Interface changes in a nanobody against a YkgJ family protein

The target is a YkgJ family cysteine cluster protein from Thermoprotei.

Target sequence: MRYFTWKRDYCTKCGKCCLETEMILLRSDIERIKSLGYDESFFVREIYGYKVLKNANGHCVFYNPLTKKCRIYPARPIGCRLYPIIYDEERGVTVDSYCPLANTVTKDELRRASRIIDKIVDELSRS

Starting nanobody, numbered sequentially rather than by an antibody scheme: DVQLQASGGGSVQAGGSLRLSCVASQNSGGFDVMGWYRQVPGSQRERVALIQGGSIDYAGSVEGRFTISRDNAKNSIYLQMNNLKPEDSAVYYCRAGFWIIYWGQGTQVTVSS

A model of the two together, with the target as the first chain:
């Protein structure tokens, strides 16, 4: 499923969310990335019962800060594909104002993402 | 569940100082991303300071006056707010997490001129 097209050339020039990331990994994200040949210990860390992306040298292990490219861009975790749309435990689906593109997220994009994210959050809270 | 307990708000005169504290629950193993946001009625919560791994990001309006710090042993973050101005008056919220985010209860900061 294609998630969004609002992530434009800007993200390959910005990289802000890839500097010291804590992106949640679903089981399917982990298996997809492992199928590219990466060992789980290279890119997975656990916090508060969730698996998240590792950082090295101040950035995501898959991110090259000199080229501003992600080595696994087509296989990115679903959270990376949805960002800056995130989940607020208090308010539900929301947009992270940390991202410079936060104000470009349309109501339609937010609505489509909400259905996906609600299913993901339900799955995570049952595990 | 994740629980965040924020405290330290209050009333001060302009030019004064306050120190906010936020303690995250001990069963989490610690968050890499934690920070402080604030909200005035009718507006969205805005970032004040964010620790993301080893990096710290301040809003421009507070840089040089506010200092965020972390105590990993206590699973806590703090916000030292110096040279407070009336425009700093808001409810301050502790935030933890990156993609799933959690909030503490707000603590009111009121700065009178």
């Amino acid at each position: 499923m294609r998630y969004f097209t609002w992530k434009r050339d800007y993200c390959t020039k910005c990289g802000k969310c890839c500097l010291e990331t804590e992106m949640i990994l679903l089981r399917s994200d982990i298996e997809r990335i492992k199928s590219l040949g990466y060992d789980e210990s290279f890119f997975v860390r656990e916090i508060y019962g969730y698996k998240v992306l590792k950082n090295a040298n101040g950035h995501c292990v898959f991110y090259n800060p000199l080229t501003k490219k992600c080595r696994i861009y087509p296989a990115r975790p679903i959270g990376c594909r949805l960002y800056p749309i995130i989940y607020d435990e208090e308010r539900g689906v929301t947009v992270d104002s940390y991202c410079p593109l936060a104000n470009t997220v349309t109501k339609d994009e937010l609505r489509r993402a909400s259905r996906i994210i609600d299913k993901i959050v339900d799955e995570l809270s049952r595990s | 569940d994740v629980q965040l307990q924020a405290s330290g708000g209050g009333s001060v005169q302009a030019g004064g100082s306050l120190r906010l504290s936020c303690v995250a629950s001990q069963n989490s193993g610690g968050f890499d991303v934690m920070g402080w946001y604030r909200q005035v009625p009718g507006s969205q919560r805005e970032r004040v300071a964010l620790i993301q791994g080893g990096s710290i990001d301040y809003a421009g309006s507070v840089e040089g006056r506010f200092t965020i710090s972390r105590d990993n042993a206590k699973n806590s973050i703090y916000l030292q707010m110096n040279n407070l101005k009336p425009e700093d008056s808001a409810v301050y919220y502790c935030r933890a997490g990156f993609w799933i985010i959690y909030w503490g209860q707000g603590t009111q900061v009121t700065v009178s001129s």

All structures and binding outcomes here are computed predictions, and none has been measured.

1. Q: What does G54L do in the binder's CDR2? A: Predicted stability is essentially unchanged, so the starting nanobody remains the parent sequence. Like glycine, leucine only grazes target Glu20, and its extra hydrophobic bulk seems to find nothing to cover.

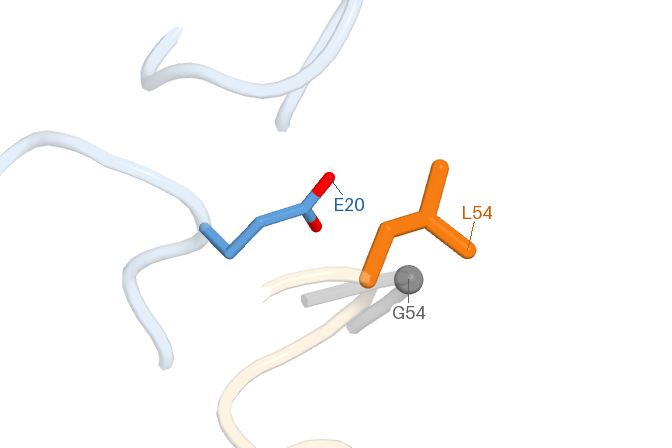
G54L near target Glu20, with the old side chain gray, the new one orange and target residues blue. The close-ups each come from a single predicted structure, whose polar contacts are dashed; the description keeps to bonds found in a majority of the models.

2. Q: How does D32N in CDR1 fare? A: It is predicted to stabilize the complex, and the variant becomes the parent sequence. Binder Asp32 forms a salt bridge with target Arg45 but also sits near the negative target Glu22. Neutral asparagine gives up the bridge, stays against Glu22 and hydrogen-bonds to the backbone of target Thr21. Relief of repulsion, with the added bond, plausibly outweighs the loss.

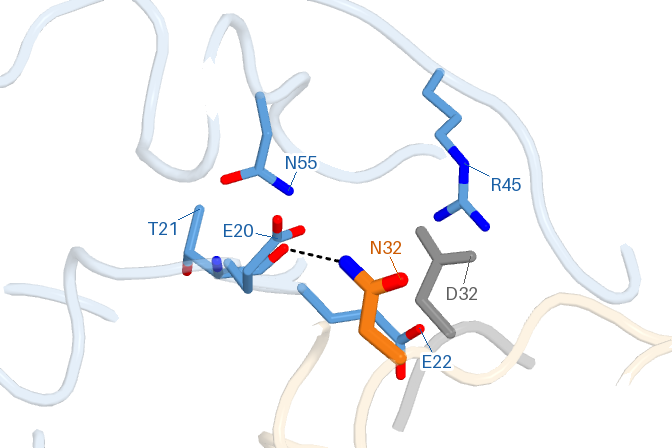
D32N among target Thr21, Glu22 and Arg45.

3. Q: What follows from I101T in CDR3? A: This change is predicted to destabilize the complex and is dropped. Threonine keeps the backbone hydrogen bonds to target Tyr87 and Glu89 but loses isoleucine's packing against target Ile86 and Asp88. The smaller, more polar side chain probably covers this strand less well.

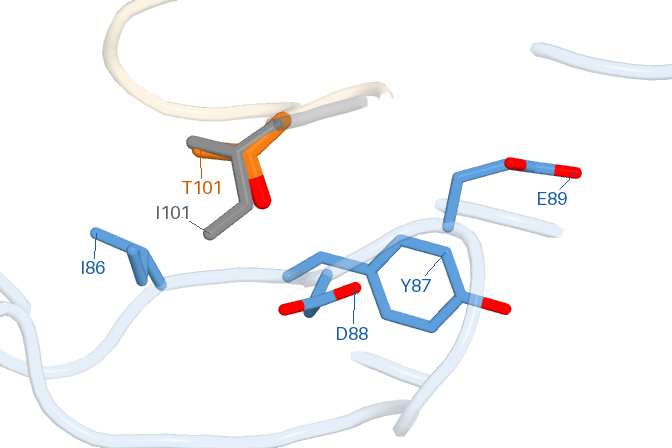
I101T beside target Ile86, Tyr87, Asp88 and Glu89.

4. Q: What is the effect of Q52K in CDR2? A: Lysine is predicted to stabilize the complex and joins D32N in the parent sequence. Like glutamine, it lies against target Glu20 and Tyr98 and bonds to the target backbone at Leu19, but it adds a backbone bond at Lys16. Its ammonium group likely suits the carbonyl oxygens there.

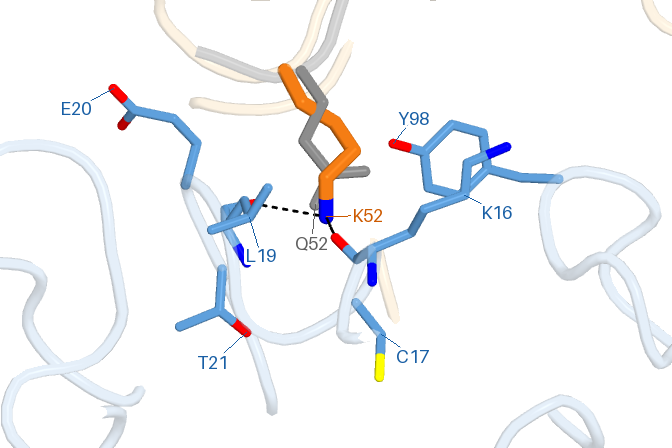
Q52K with target Lys16, Leu19, Glu20 and Tyr98.

5. Q: What happens with G97N in CDR3? A: The variant is predicted to destabilize the complex greatly and is discarded. Both residues merely brush target Glu22, so direct contacts do not explain the result. Nearby, binder Trp99 loses its hydrogen bond to the backbone of target Ile85, hinting that glycine allows a loop shape that a side chain disturbs.

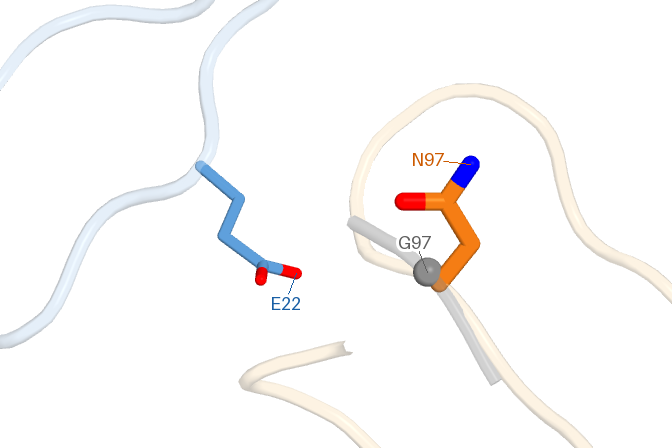
G97N near target Glu22.

6. Q: How does F98P+I101L+Y102I, all in CDR3, compare with the parent sequence? A: Strong destabilization is predicted, and the parent sequence stays. Binder Phe98 contacts target Cys17, Glu22, Met23 and Tyr83, whereas proline reaches only Glu22. Binder Leu101 preserves isoleucine's contacts, while Ile102 loses target Tyr48. Removing two aromatic rings is a likely cost, though the changes are not separated here.

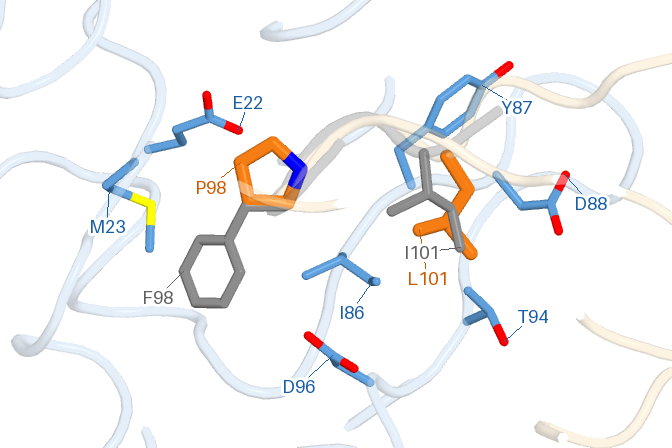
I101L and F98P with target Glu22, Met23, Ile86 and Asp88.

7. Q: What does N27D do in CDR1? A: It leaves predicted stability about level and is not kept. Either side chain only skims target Tyr48. Binder Lys52 and Asp57 lose their bonds to target Lys16 without evident cost, a warning against reading too much into individual contacts.

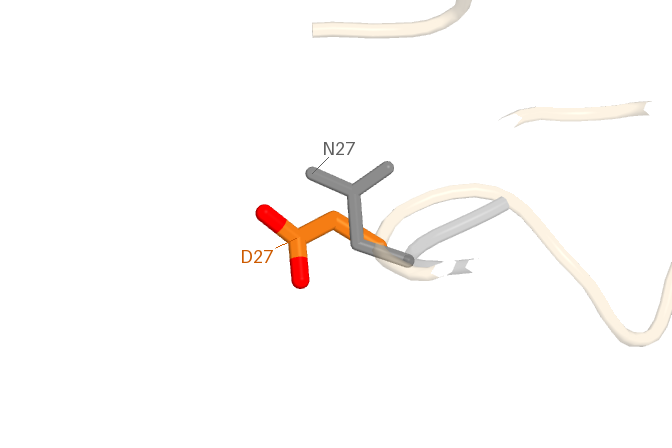
N27D, with no target residue close enough to be drawn.

8. Q: What comes of G30W+F31L+D57F, spanning CDR1 and CDR2? A: Together they are predicted to destabilize the complex severely, and none is retained. The backbone of binder Trp30 bonds to target Arg45, but binder Leu31 loses target Ile47, and binder Phe57 cannot form aspartate's salt bridge with target Lys16. The bridge from binder Arg95 to target Asp96 also disappears. These losses may add up, but no one change can be blamed.

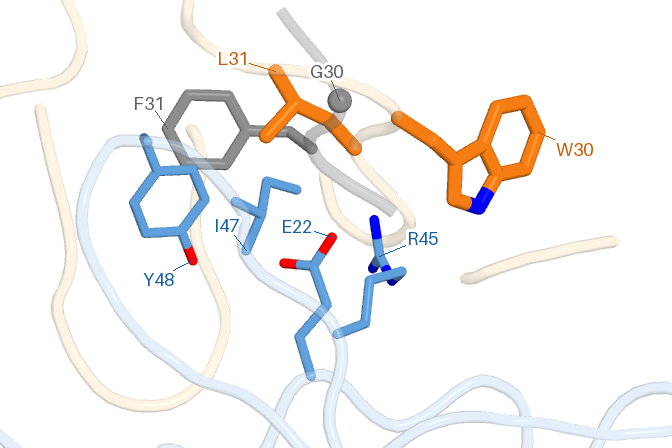
F31L and G30W with target Glu22, Arg45, Ile47 and Tyr48.

9. Q: How does the complex respond to K52H in CDR2? A: Histidine is predicted to destabilize it, so lysine stays. The ring still rests against target Glu20 and Tyr98, but it bonds to the target backbone at Leu19 and Glu20 instead of Lys16 and Leu19. A shorter, mostly neutral side chain may suit this carbonyl-rich, acidic spot less well.

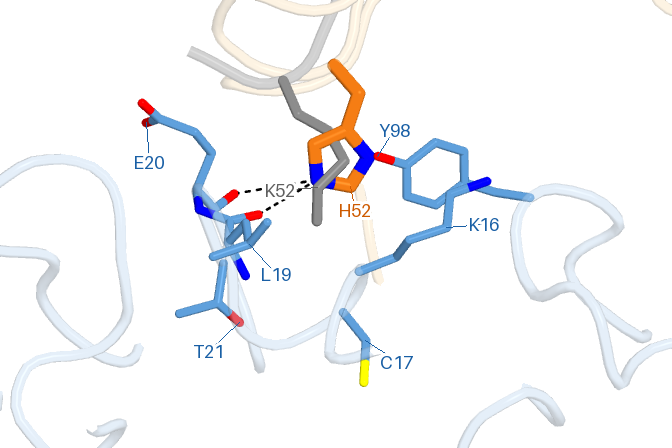
K52H with target Lys16, Leu19, Glu20 and Tyr98.

10. Q: What results from N27P+F31H+G97K, across CDR1 and CDR3? A: The combination is predicted to destabilize the complex greatly and is set aside. The binder shifts: its Pro27 makes a backbone bond with target Tyr48, its His31 trades target Ile47 and Tyr48 for target Arg45, and its Lys97 forms a salt bridge with target Asp96. Meanwhile, binder Asn32 and Leu50 lose packing. The new polar contacts apparently fail to compensate for the rearrangement.

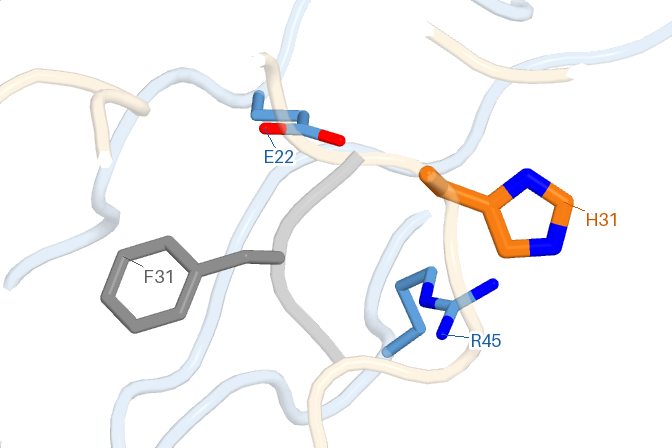
F31H near target Glu22 and Arg45, with the old binder laid onto the new pose.

11. Q: What does F98R do in CDR3? A: Arginine is predicted to destabilize the complex and is not adopted. It forms a salt bridge with target Asp96 and bonds to the target backbone at Leu19 and Glu20, but abandons phenylalanine's contacts with target Cys17, Glu22, Met23 and Tyr83. Covering that largely nonpolar patch seems worth more than the added bonds.

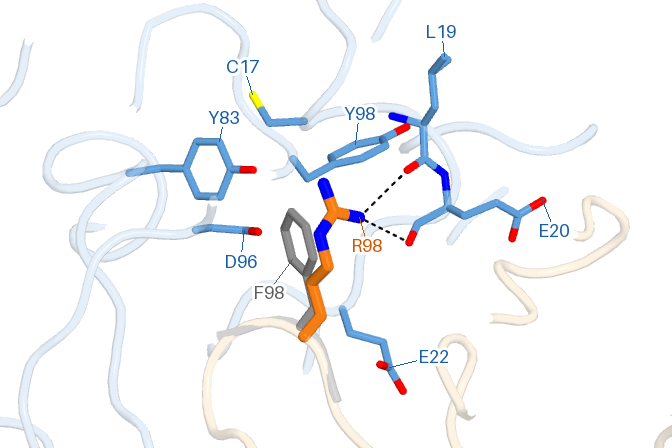
F98R among target Cys17, Leu19, Glu20, Tyr83 and Asp96.

12. Q: How does the CDR3 change Y102I fare alone? A: It is predicted to destabilize the complex, so tyrosine remains. Isoleucine still touches target Glu89 but no longer meets target Tyr48. The longer aromatic side chain probably spans a gap that a short, branched one cannot.

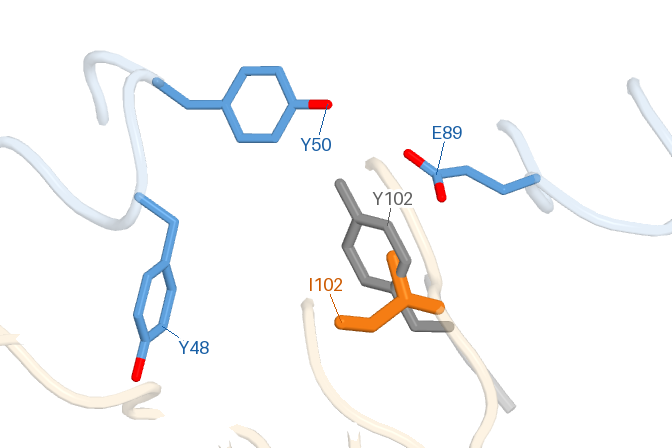
Y102I with target Tyr48, Tyr50 and Glu89.

13. Q: What happens with S55N+W99F+I101T, in CDR2 and CDR3? A: The three together are predicted to stabilize the complex and enter the parent sequence. Binder Phe99 occupies tryptophan's hydrophobic pocket, lined by target Met23, Ile24, Gly79, Ile86, Ile117 and Ile120. It gains target Leu82 while giving up packing with Tyr87 and the bond to the Ile85 backbone. Binder Thr101 again loses packing but now adds a hydrogen bond to the backbone of target Tyr87, and binder Asn55 only brushes target Glu20 and Tyr98. Since I101T alone is unfavorable, its companions presumably offset or alter its effect, though neither is tested separately.

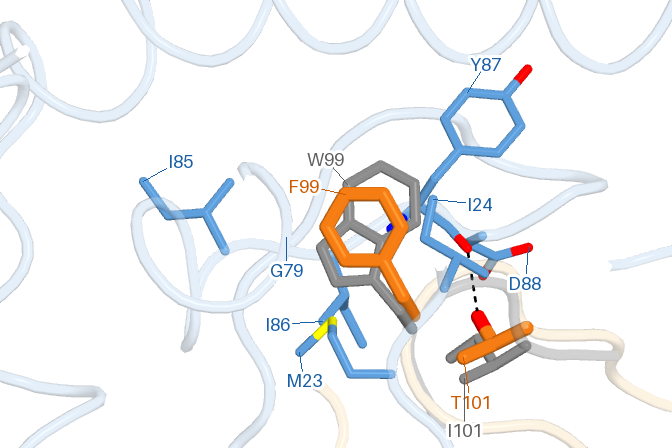
W99F and I101T with target Met23, Ile24, Gly79, Ile86 and Tyr87.

14. Q: What is the effect of K52R in CDR2? A: A large destabilization is predicted, and lysine is retained. Arginine keeps hydrogen bonds to target Leu19 and Tyr98 but loses the bond to target Lys16 and the packing against Glu20. Positive charge alone appears insufficient, and the broad guanidinium group may fit poorly where lysine's compact tip sits.

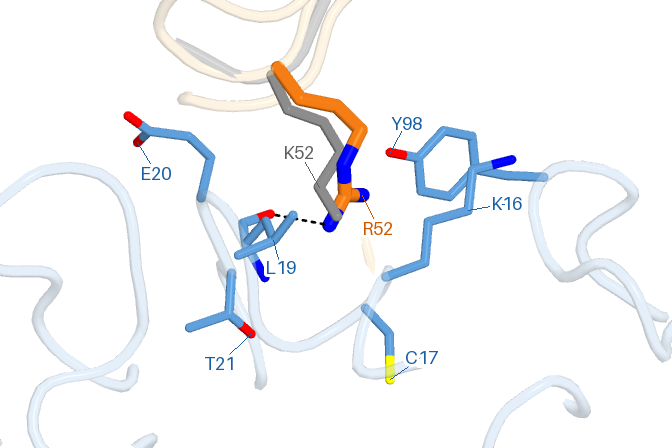
K52R with target Lys16, Leu19, Glu20 and Tyr98.

15. Q: How does G30S+G97V+F99W, in CDR1 and CDR3, compare? A: This variant is predicted to destabilize the complex severely and is dropped. Its placement on the target is too uncertain for contacts to explain the result. Tryptophan fits at binder position 99 in earlier variants, and G97N makes the loss of Gly97 a suspect, but the cause remains open.

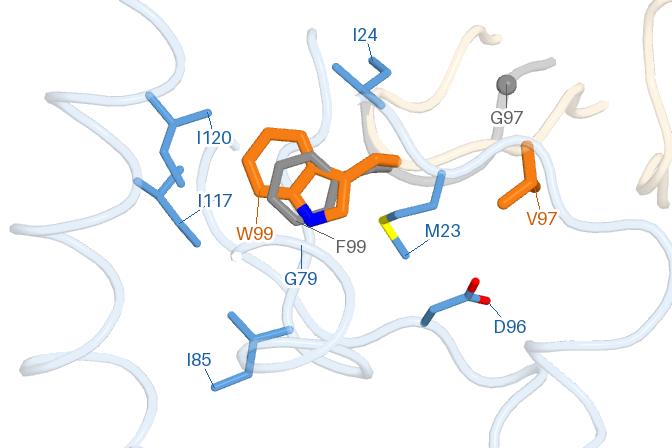
F99W and G97V with target Met23, Ile24, Asp96, Ile117 and Ile120.

16. Q: What follows from V33I in CDR1? A: The complex is predicted to be about as stable as before, and the parent sequence stands. Both side chains lie against target Glu22, and the extra carbon finds no new partner.

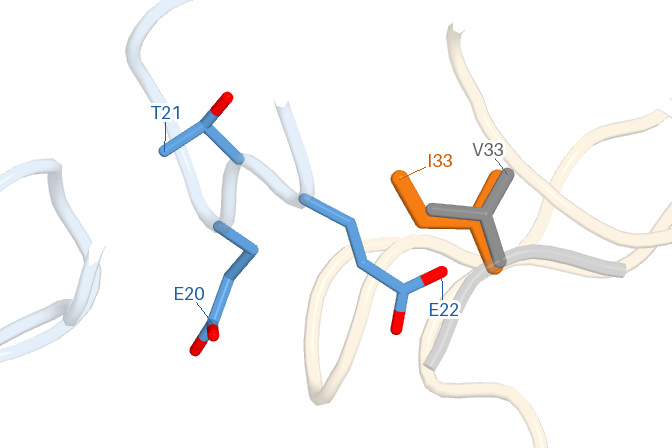
V33I beside target Glu20, Thr21 and Glu22.

17. Q: What does F98N do in CDR3? A: Asparagine is predicted to destabilize the complex greatly, so phenylalanine stays. The amide hydrogen-bonds to target Thr21 and still touches Glu22, but contact with target Cys17, Met23 and Tyr83 is gone. As with arginine, polar bonding seems a poor substitute for the ring's packing.

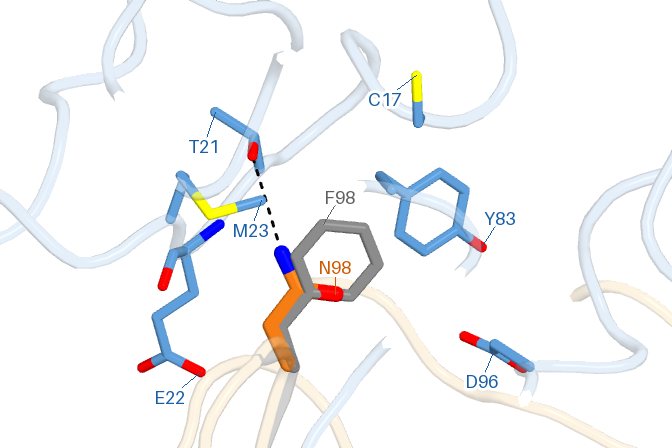
F98N among target Cys17, Thr21, Glu22, Met23 and Tyr83.

The best design overall is variant 13, carrying D32N+Q52K+S55N+W99F+I101T, and it is predicted to form a far more stable complex than the starting nanobody.

Final sequence: DVQLQASGGGSVQAGGSLRLSCVASQNSGGFNVMGWYRQVPGSQRERVALIKGGNIDYAGSVEGRFTISRDNAKNSIYLQMNNLKPEDSAVYYCRAGFFITYWGQGTQVTVSS

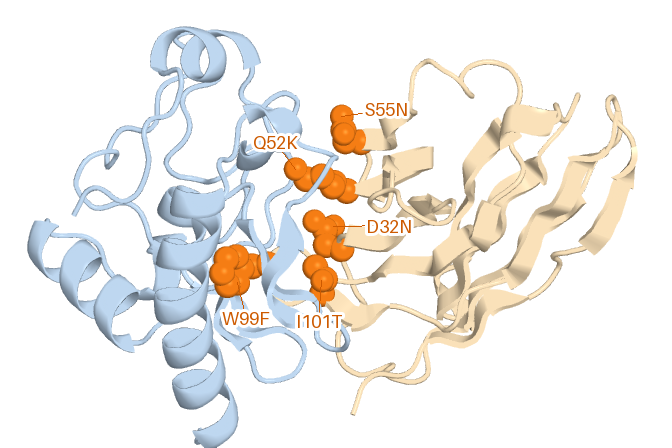
The final complex, with the target pale blue, the binder pale orange and side chains that differ from the start as orange spheres.

The predictions favor an interface built around the binder's CDR3. Its Phe98 covers target Cys17, Met23 and Tyr83, an aromatic ring at 99 fills the hydrophobic pocket, and the backbones of 99 and 101 pair with target Tyr87 and Glu89. Glycine is preferred at binder position 97 and tyrosine at 102, while Thr101 is favored only alongside S55N and W99F. Outside that loop, the predictions favor neutral Asn32 beside target Glu22 and Lys52 against the target backbone around Leu19, with salt bridges retained from binder Asp57 and Arg95 to target Lys16 and Asp96. They disfavor negative charge at binder position 32, histidine or arginine in place of Lys52, replacing Gly97, and trading the ring at 98 for polar contacts. The changes tried at binder positions 27, 33 and 54 make little predicted difference.